# Fitting a minibinder to a mixed surface on an NTF2 family protein

How does a small helical protein grip a surface where oily and charged side chains lie close together? Covering leucines and tyrosines can be favorable, but nearby glutamates, lysines and exposed backbone give up water at a cost. That is the problem posed by this site on a bacterial nuclear transport factor 2 (NTF2) family protein.

Target sequence: MISRKAGDRFAREWEASWNSHDIDRIIGHYAEDVVLVSPIAGELLGDPEVRGIEPVRQYFTKGLQAYPDLRFEVLDVLCGVDSIVLHYVNQNGTRASEFMQLDPEGKVVRMVAHYSDTERGV

The starting binder, 65 residues long: RALSPEEREREIRAFLDQIIFNLDFAAGLLRSAAKNGPDPESERQARRAIERAEELLEEARQRFQ

Backbone model:
Amino acid sequence: MISRKAGDRFAREWEASWNSHDIDRIIGHYAEDVVLVSPIAGELLGDPEVRGIEPVRQYFTKGLQAYPDLRFEVLDVLCGVDSIVLHYVNQNGTRASEFMQLDPEGKVVRMVAHYSDTERGV
Amino acid sequence: RALSPEEREREIRAFLDQIIFNLDFAAGLLRSAAKNGPDPESERQARRAIERAEELLEEARQRFQ
């Protein structure tokens, strides 16, 4: 049961962390046992799943290096029982929605990314 | 349909960029394991990325003969 206020707070900090390009700040939102599911990972790595905080850190780090102008703007936050969906747009106008399951500490344990355009990373 | 020289260059670069991405990803995981101790999940994903780079290299060789 995620409150609107908690969802909005998470979304603002998530957005700020990504736009800072500070990998340690970004990773602070994710649990040690996180699983990322992304069609971009499938295309790049041959496996749509990236499992564990260290592989996710490396994946995000290389993504930031490949796209130094990467920026996100959160357009909406949808709150579920123990999950949220972030709807956002990147610097090129590509829209994305990410389902994020949160643990009791509010860290992302599972993230499933969806894109309006299959070529955009992260 | 035949690729223009510009399209061919873009395609080759895309293959190389993906190969480099996988090798950098794997190297990062292996360096972290050397520094912080072994992690089976990270080791598996590093191995898979090396295999992916090998697959991409072979595909590039086939397409650009």
């Amino acid at each position: 049961m995620i409150s609107r206020k908690a969802g909005d707070r998470f979304a603002r900090e998530w957005e700020a962390s990504w736009n800072s390009h500070d990998i340690d700040r970004i990773i602070g939102h994710y649990a040690e046992d996180v699983v990322l599911v992304s069609p971009i990972a499938g295309e790049l790595l041959g496996d749509p799943e990236v499992r564990g905080i260290e592989p996710v850190r490396q994946y995000f780090t290389k993504g930031l290096q490949a796209y130094p102008d990467l920026r996100f703007e959160v357009l909406d936050v949808l709150c579920g029982v123990d999950s949220i969906v972030l709807h956002y747009v990147n610097q090129n106008g590509t829209r994305a929605s990410e389902f994020m399951q949160l643990d009791p500490e509010g860290k992302v344990v599972r993230m499933v990314a969806h894109y309006s355009d299959t070529e955009r990373g992260v | 349909r035949a690729l223009s020289p510009e399209e061919r260059e873009r395609e080759i670069r895309a293959f190389l960029d993906q190969i480099i991405f996988n090798l950098d990803f794997a190297a990062g995981l292996l360096r972290s394991a050397a520094k912080n101790g072994p992690d089976p999940e990270s080791e598996r994903q590093a191995r898979r990325a090396i295999e992916r780079a090998e697959e991409l290299l072979e595909e590039a060789r086939q397409r650009f003969q």

All structures and binding changes here come from computer prediction, with no laboratory measurement. Each candidate is built from the working design, the best one so far, and compared with it.

## 1. F21Y, N22W and D24E

On the binder's first helix, F21 lies against target L44, L45, Y59 and K62, N22 hydrogen-bonds to the L44 backbone, and D24 touches K62. Is there room to enlarge all three?

Computed binding goes down sharply, and no reliable pose emerges. Crowding is plausible, but no single replacement can be blamed.

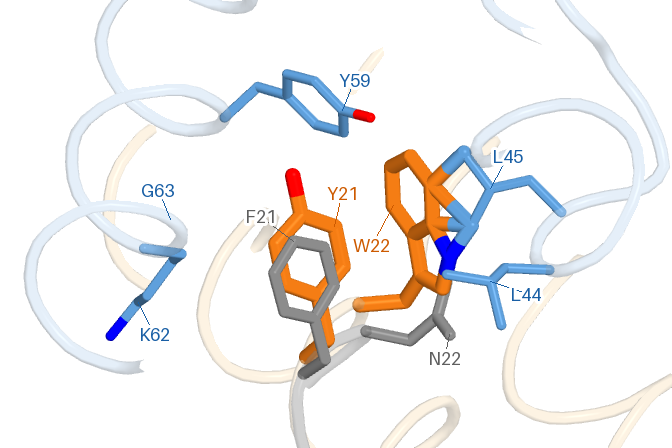
F21Y and N22W near target L44, L45, Y59 and K62, with old side chains gray, new ones orange and target residues blue. Each close-up shows one of several predicted models, with close polar atoms joined by dashes; the description keeps to bonds found in a majority of the models.

## 2. F21M

Can flexible methionine stand in for the binder's F21 ring against target L44, L45, Y59 and K62?

Computed binding holds about level, and the working design stays. The pose changes, however: M21 meets target E43, L44 and V122, and its backbone hydrogen-bonds to Y67. A similar result need not mean the same interface.

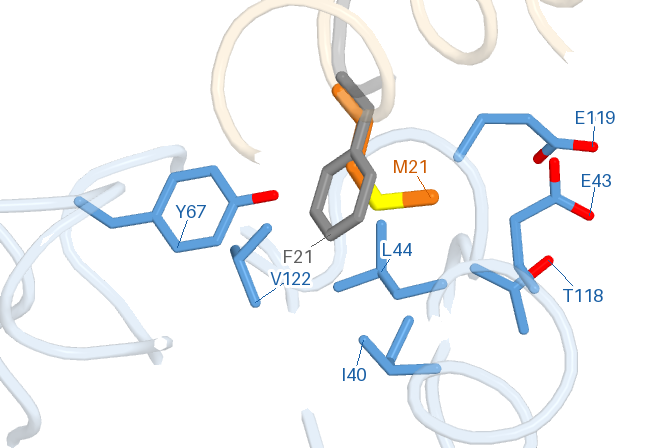
F21M near target E43, L44, Y67 and V122, with the old binder laid onto the new pose.

## 3. R44L

Binder R44, on the second helix, sits near the like charge of target R51. What happens with a neutral leucine there?

Computed binding goes down. The pose shifts, and the leucine finds no lasting partner. Removing an apparent repulsion is not enough, and the contacts do not explain the loss.

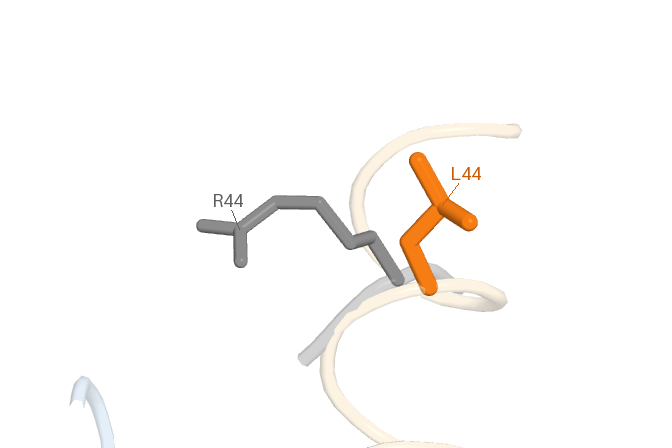
R44L, with the old binder laid onto the new pose and no target residue close enough to draw.

## 4. F25E, L29A and S32H

Along the first helix, binder F25 covers target L45, P55, Q58 and Y59, L29 touches E54, P55 and Q58, and S32 hydrogen-bonds to E54. How does this row take a charge, a shortened side chain and a polar ring?

Computed binding goes down steeply, leaving no trustworthy pose. Lost nonpolar packing is a likely contributor, though the three effects cannot be separated.

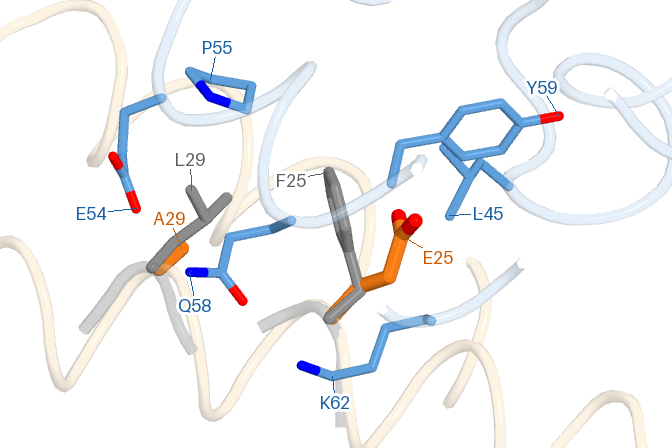
F25E and L29A near target L45, P55, Q58 and Y59, with the variant laid onto the earlier pose.

## 5. Q18H

Binder Q18 only grazes target E43 and L44. Would histidine change anything?

Computed binding barely moves, so Q18 stays. H18 rests on L44 and hydrogen-bonds to the backbone of E43 and L44, but those bonds may only repay the cost of displacing water.

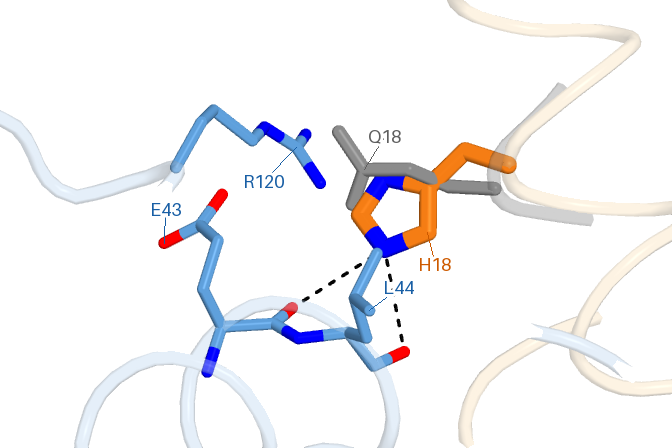
Q18H beside target E43, L44 and R120.

## 6. L29V, Q45K and R52M

Binder L29 touches target E54, P55 and Q58. On the second helix, Q45 and R52 hydrogen-bond to the backbone of target R51 and E43, respectively. What follows from replacing all three?

Computed binding goes down a long way, with no dependable pose. Methionine cannot reproduce arginine's hydrogen bonding and valine has less reach than leucine, so several causes are possible.

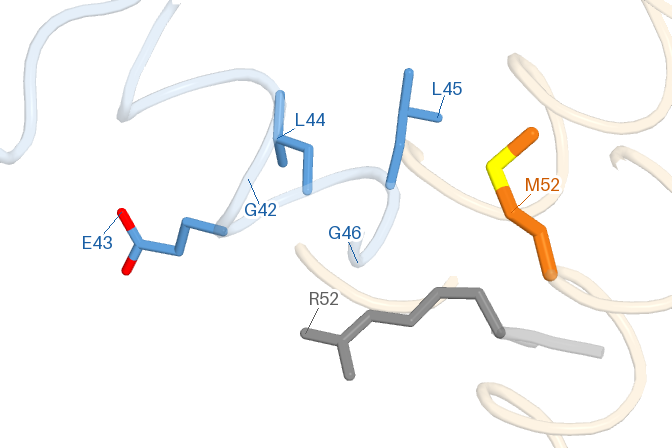
R52M near target E43, L44, L45 and G46, with the variant laid onto the earlier pose.

## 7. N22Q, F25L and R52K

Binder N22 and R52 bond to the backbone of target L44 and E43, while F25 covers L45, P55, Q58 and Y59. Are chemically similar side chains interchangeable here?

Computed binding goes down heavily, and the pose becomes uncertain. Backbone hydrogen bonds demand precise geometry, which glutamine and lysine may miss, but none of the replacements is isolated.

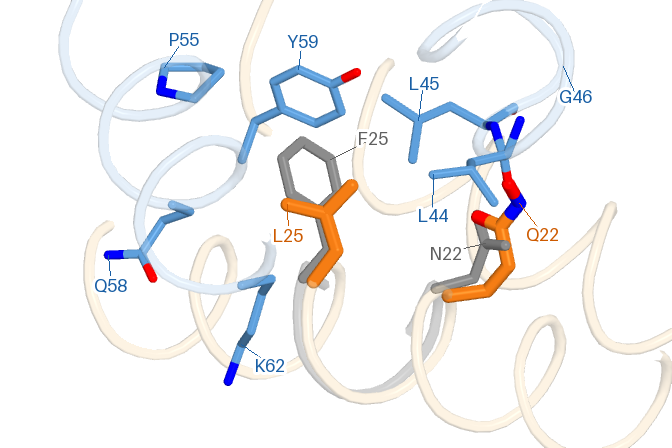
F25L and N22Q near target L44, L45, P55, Q58 and Y59.

## 8. F25H

Can a smaller, polar ring do the work of binder F25 on target L45, P55, Q58 and Y59?

Computed binding goes down by a wide margin. H25 keeps L45, Q58 and Y59 but loses P55. Binder L29 also leaves target E54, while Q18 gains L44. Histidine is probably too polar for this partly oily patch.

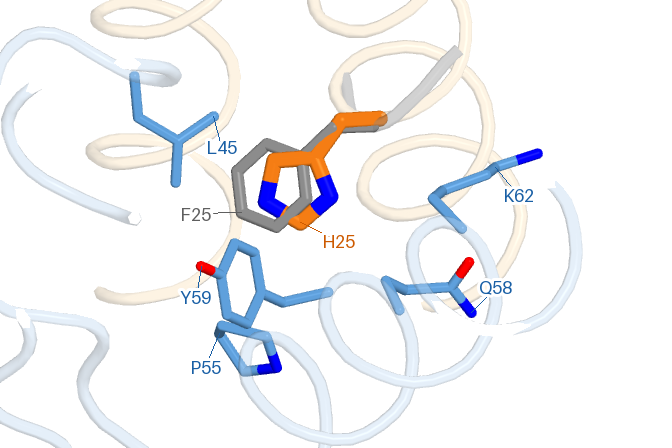
F25H among target L45, P55, Q58, Y59 and K62.

## 9. N22F, F25E and L29A

Binder N22 bonds to the target's L44 backbone, and F25 and L29 share P55 and Q58. What if position 22 gains a ring while 25 turns acidic and 29 shrinks?

Again computed binding goes down greatly, without a credible pose. F25E and L29A also appear in candidate 4, which casts suspicion on them without clearing N22F.

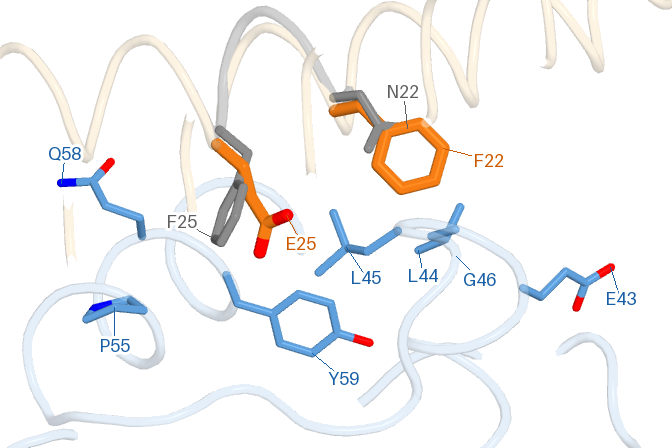
F25E and N22F near target L44, L45, P55 and Y59, with the variant laid onto the earlier pose.

## 10. R44E

Binder R44 lies near positive target R51. Could reversing its charge create a salt bridge?

Computed binding goes down much further than with a modest setback. The binder adopts a different pose, and E44 holds no steady contact. Since leucine also loses here, arginine may help in some way the contacts do not reveal.

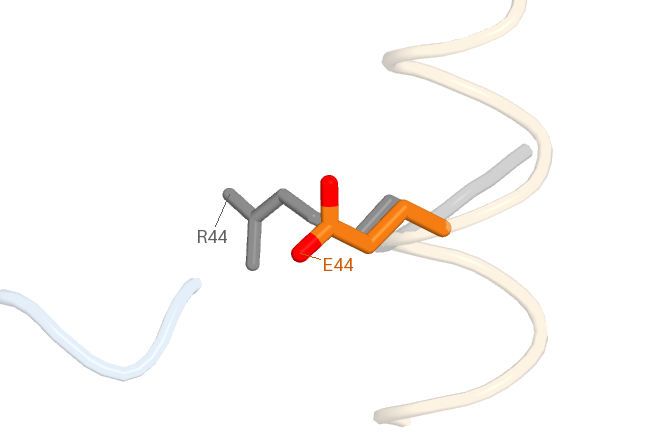
R44E, with the old binder laid onto the new pose and no target residue within drawing range.

## 11. F25V

Binder F25 spans target L45, P55, Q58 and Y59. Does a compact nonpolar side chain serve as well?

Computed binding goes down markedly. V25 reaches only target K62, binder N22 slips off L45, and binder Q45 loses R51. Valine appears too short to fill the space, with effects that spread to the second helix.

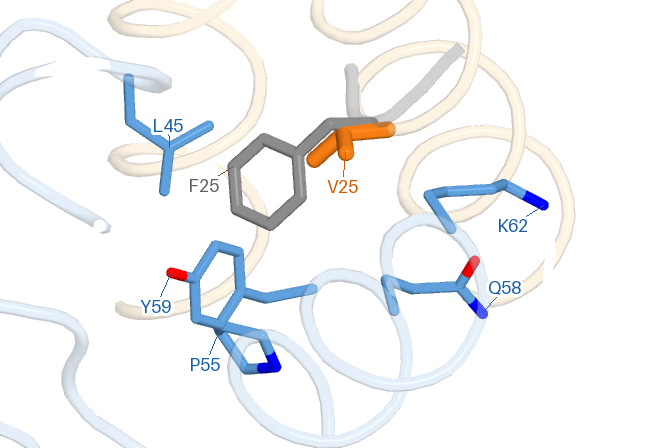
F25V with target L45, P55, Q58, Y59 and K62.

## 12. N22F, F25Q and S42D

Binder N22 bonds to the target's L44 backbone, F25 covers the patch around L45 and Y59, and S42 skims E54 and P55. How do a ring, an amide and an acid fare in their places?

Computed binding goes down severely, and no pose is convincing. A lost hydrogen bond, weaker packing or repulsion from target E54 could each contribute.

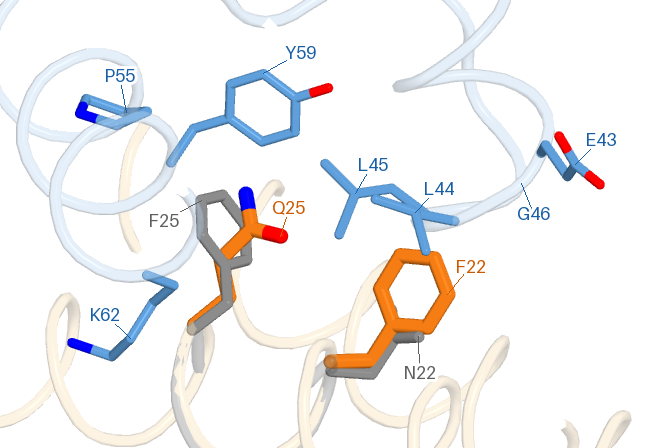
F25Q and N22F near target L44, L45 and Y59, with the variant laid onto the earlier pose.

## 13. D17F

Binder D17, on the first helix, has no regular contact with the target. What does phenylalanine do there?

Computed binding goes up, and this becomes the working design. F17 settles against target L44, A66 and Y67. The ring probably extends the buried nonpolar surface, and it does so from a position with no interaction to give up.

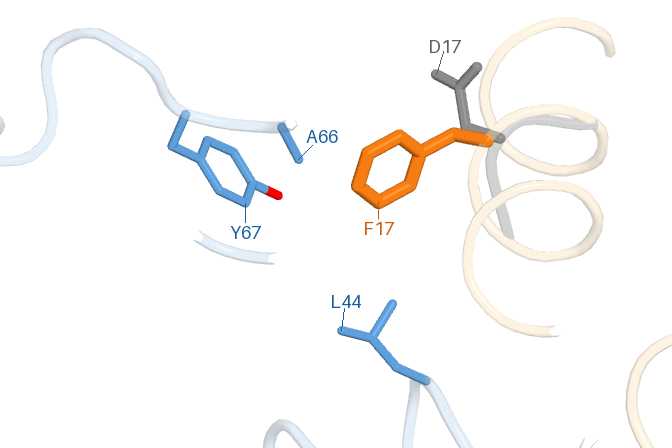
D17F beside target L44, A66 and Y67.

## 14. L29Y

Binder L29 rests on target E54, P55 and Q58. Does an aromatic ring suit this position too?

Computed binding goes down drastically, so L29 stays. Y29 makes no stable contact, and binder S32 loses its hydrogen bond to E54. Tyrosine may be too bulky to fit where leucine does.

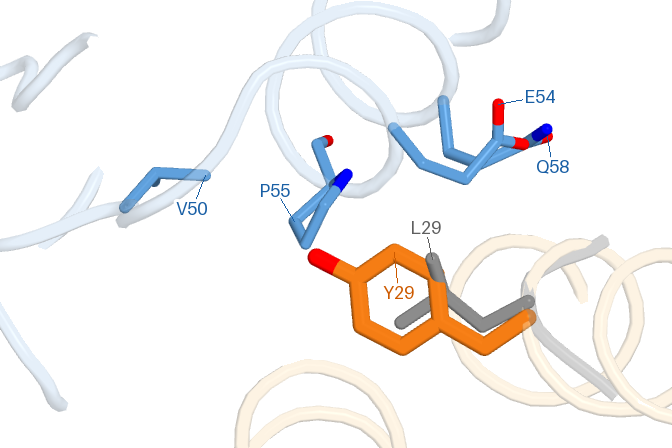
L29Y near target V50, E54, P55 and Q58.

## 15. D24S, F25L and R48K

Binder D24 touches target K62, F25 covers L45, P55, Q58 and Y59, and R48 now only brushes L45. What comes of making all three smaller?

Computed binding goes up, and all three join F17 in the working design. S24 stays on target K62, L25 meets L45, Q58 and K62, and K48 forms a salt bridge with D47. Binder F21 gains target G63, and R52 adds a bond to the L44 backbone. Meanwhile, binder N22 leaves L45, L29 leaves E54, and Q45 loses its bond to R51.

The salt bridge may help, but credit belongs to the set. Leucine, also present in candidate 7, is evidently acceptable at 25 in this setting, perhaps because it is oilier than histidine and longer than valine.

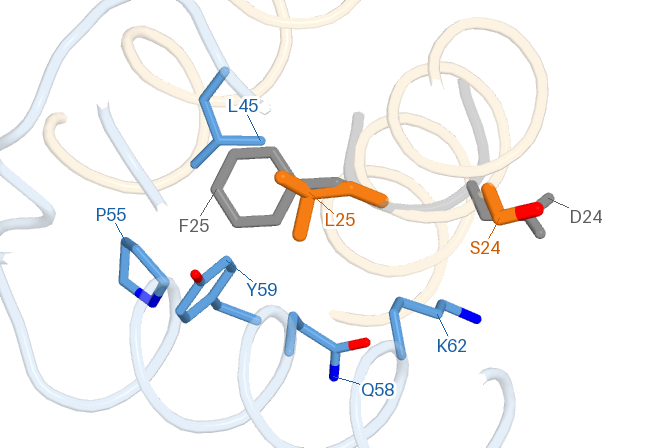
F25L and D24S near target L45, Q58, Y59 and K62.

## 16. L16K, S32V and E41D

Binder L16 has no steady target partner, S32 hydrogen-bonds to target E54, and E41 lies on R51 and P55. How do these replacements add up?

Computed binding is essentially unchanged, and none is kept. K16 makes no lasting contact, V32 touches E54 without the hydrogen bond, and D41 adds target G52. Binder L29 regains E54. A flat result can hide opposing effects.

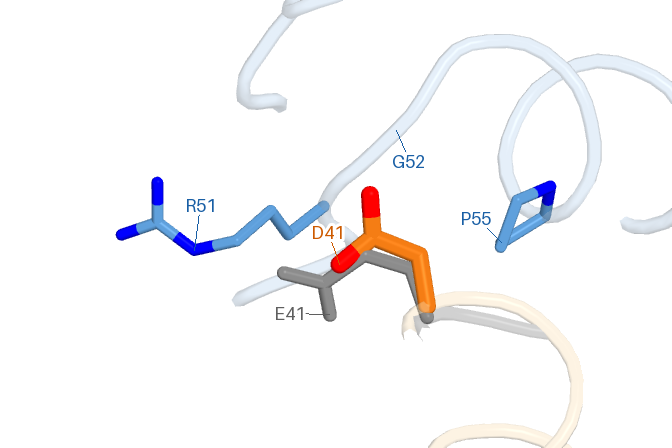
E41D near target R51, G52 and P55.

## 17. S32V

Binder S32 offers its hydroxyl to target E54. What does valine do on its own?

Computed binding goes down, so serine stays. V32 still touches E54 but cannot hydrogen-bond to it, the likely cost. Something in candidate 16 apparently offsets this loss.

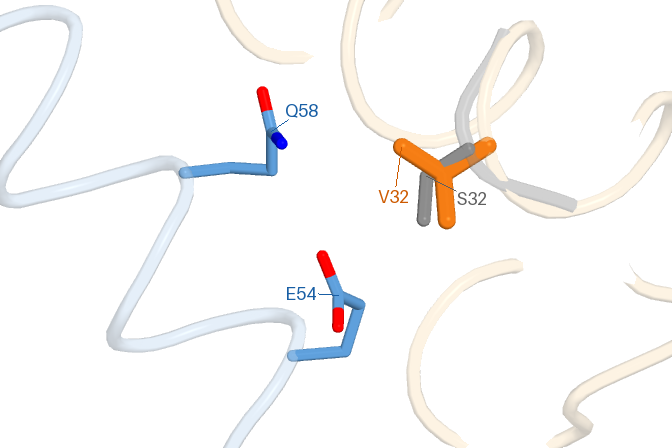
S32V beside target E54 and Q58.

## 18. E41D

Binder E41 rests on target R51 and P55. Does shortening this acid alone matter?

Computed binding stays about the same, and E41 remains. D41 keeps both partners and adds target G52, suggesting that either length fits.

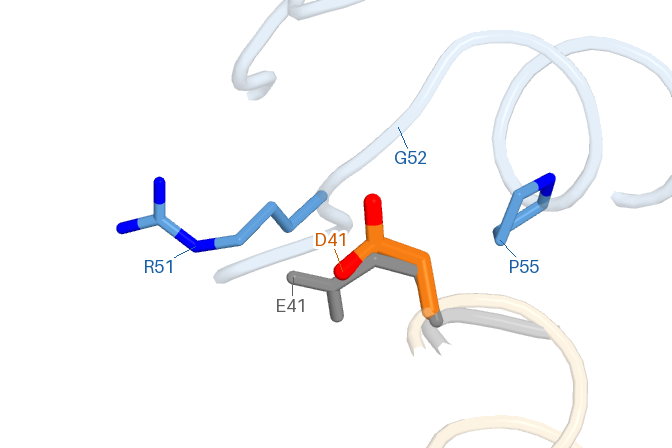
E41D with target R51, G52 and P55.

## What this target asks of a binder

The best design is candidate 15, carrying D17F, D24S, F25L and R48K. Its computed binding is far above the start's, and its interface is predicted with confidence.

Final sequence: RALSPEEREREIRAFLFQIIFNLSLAAGLLRSAAKNGPDPESERQARKAIERAEELLEEARQRFQ

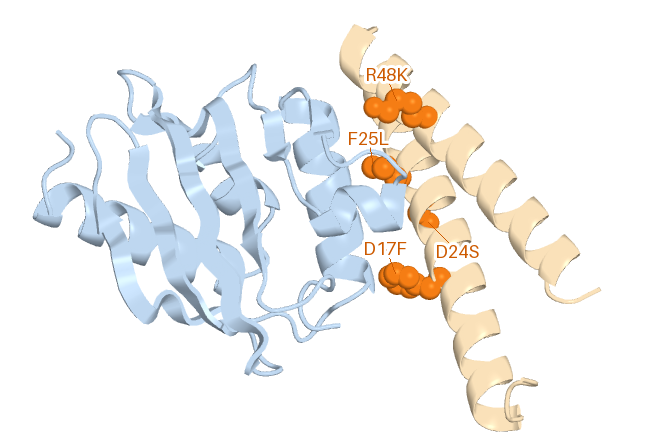
The final complex, with the target pale blue, the binder pale orange and side chains that differ from the start as orange spheres.

The predictions favor a nonpolar stripe along the binder's first helix. F17 covers target L44, A66 and Y67, F21 lies across L44, L45 and Y59, phenylalanine or leucine at 25 meets L45 and Q58, and L29 rests on P55.

Around that stripe, they favor well-placed polar groups: binder S32 bonding to target E54, and K48 pairing with D47, though K48 is tested only in combination. Binder N22 and R52 bond to the target backbone around E43 and L44 and seem worth keeping, although neither is replaced alone. Positions 18 and 41 tolerate at least one alternative each.

The predictions argue against polar or short side chains at binder position 25, tyrosine at 29, removing the hydroxyl at 32 on its own, and replacing R44 merely because its charge looks misplaced.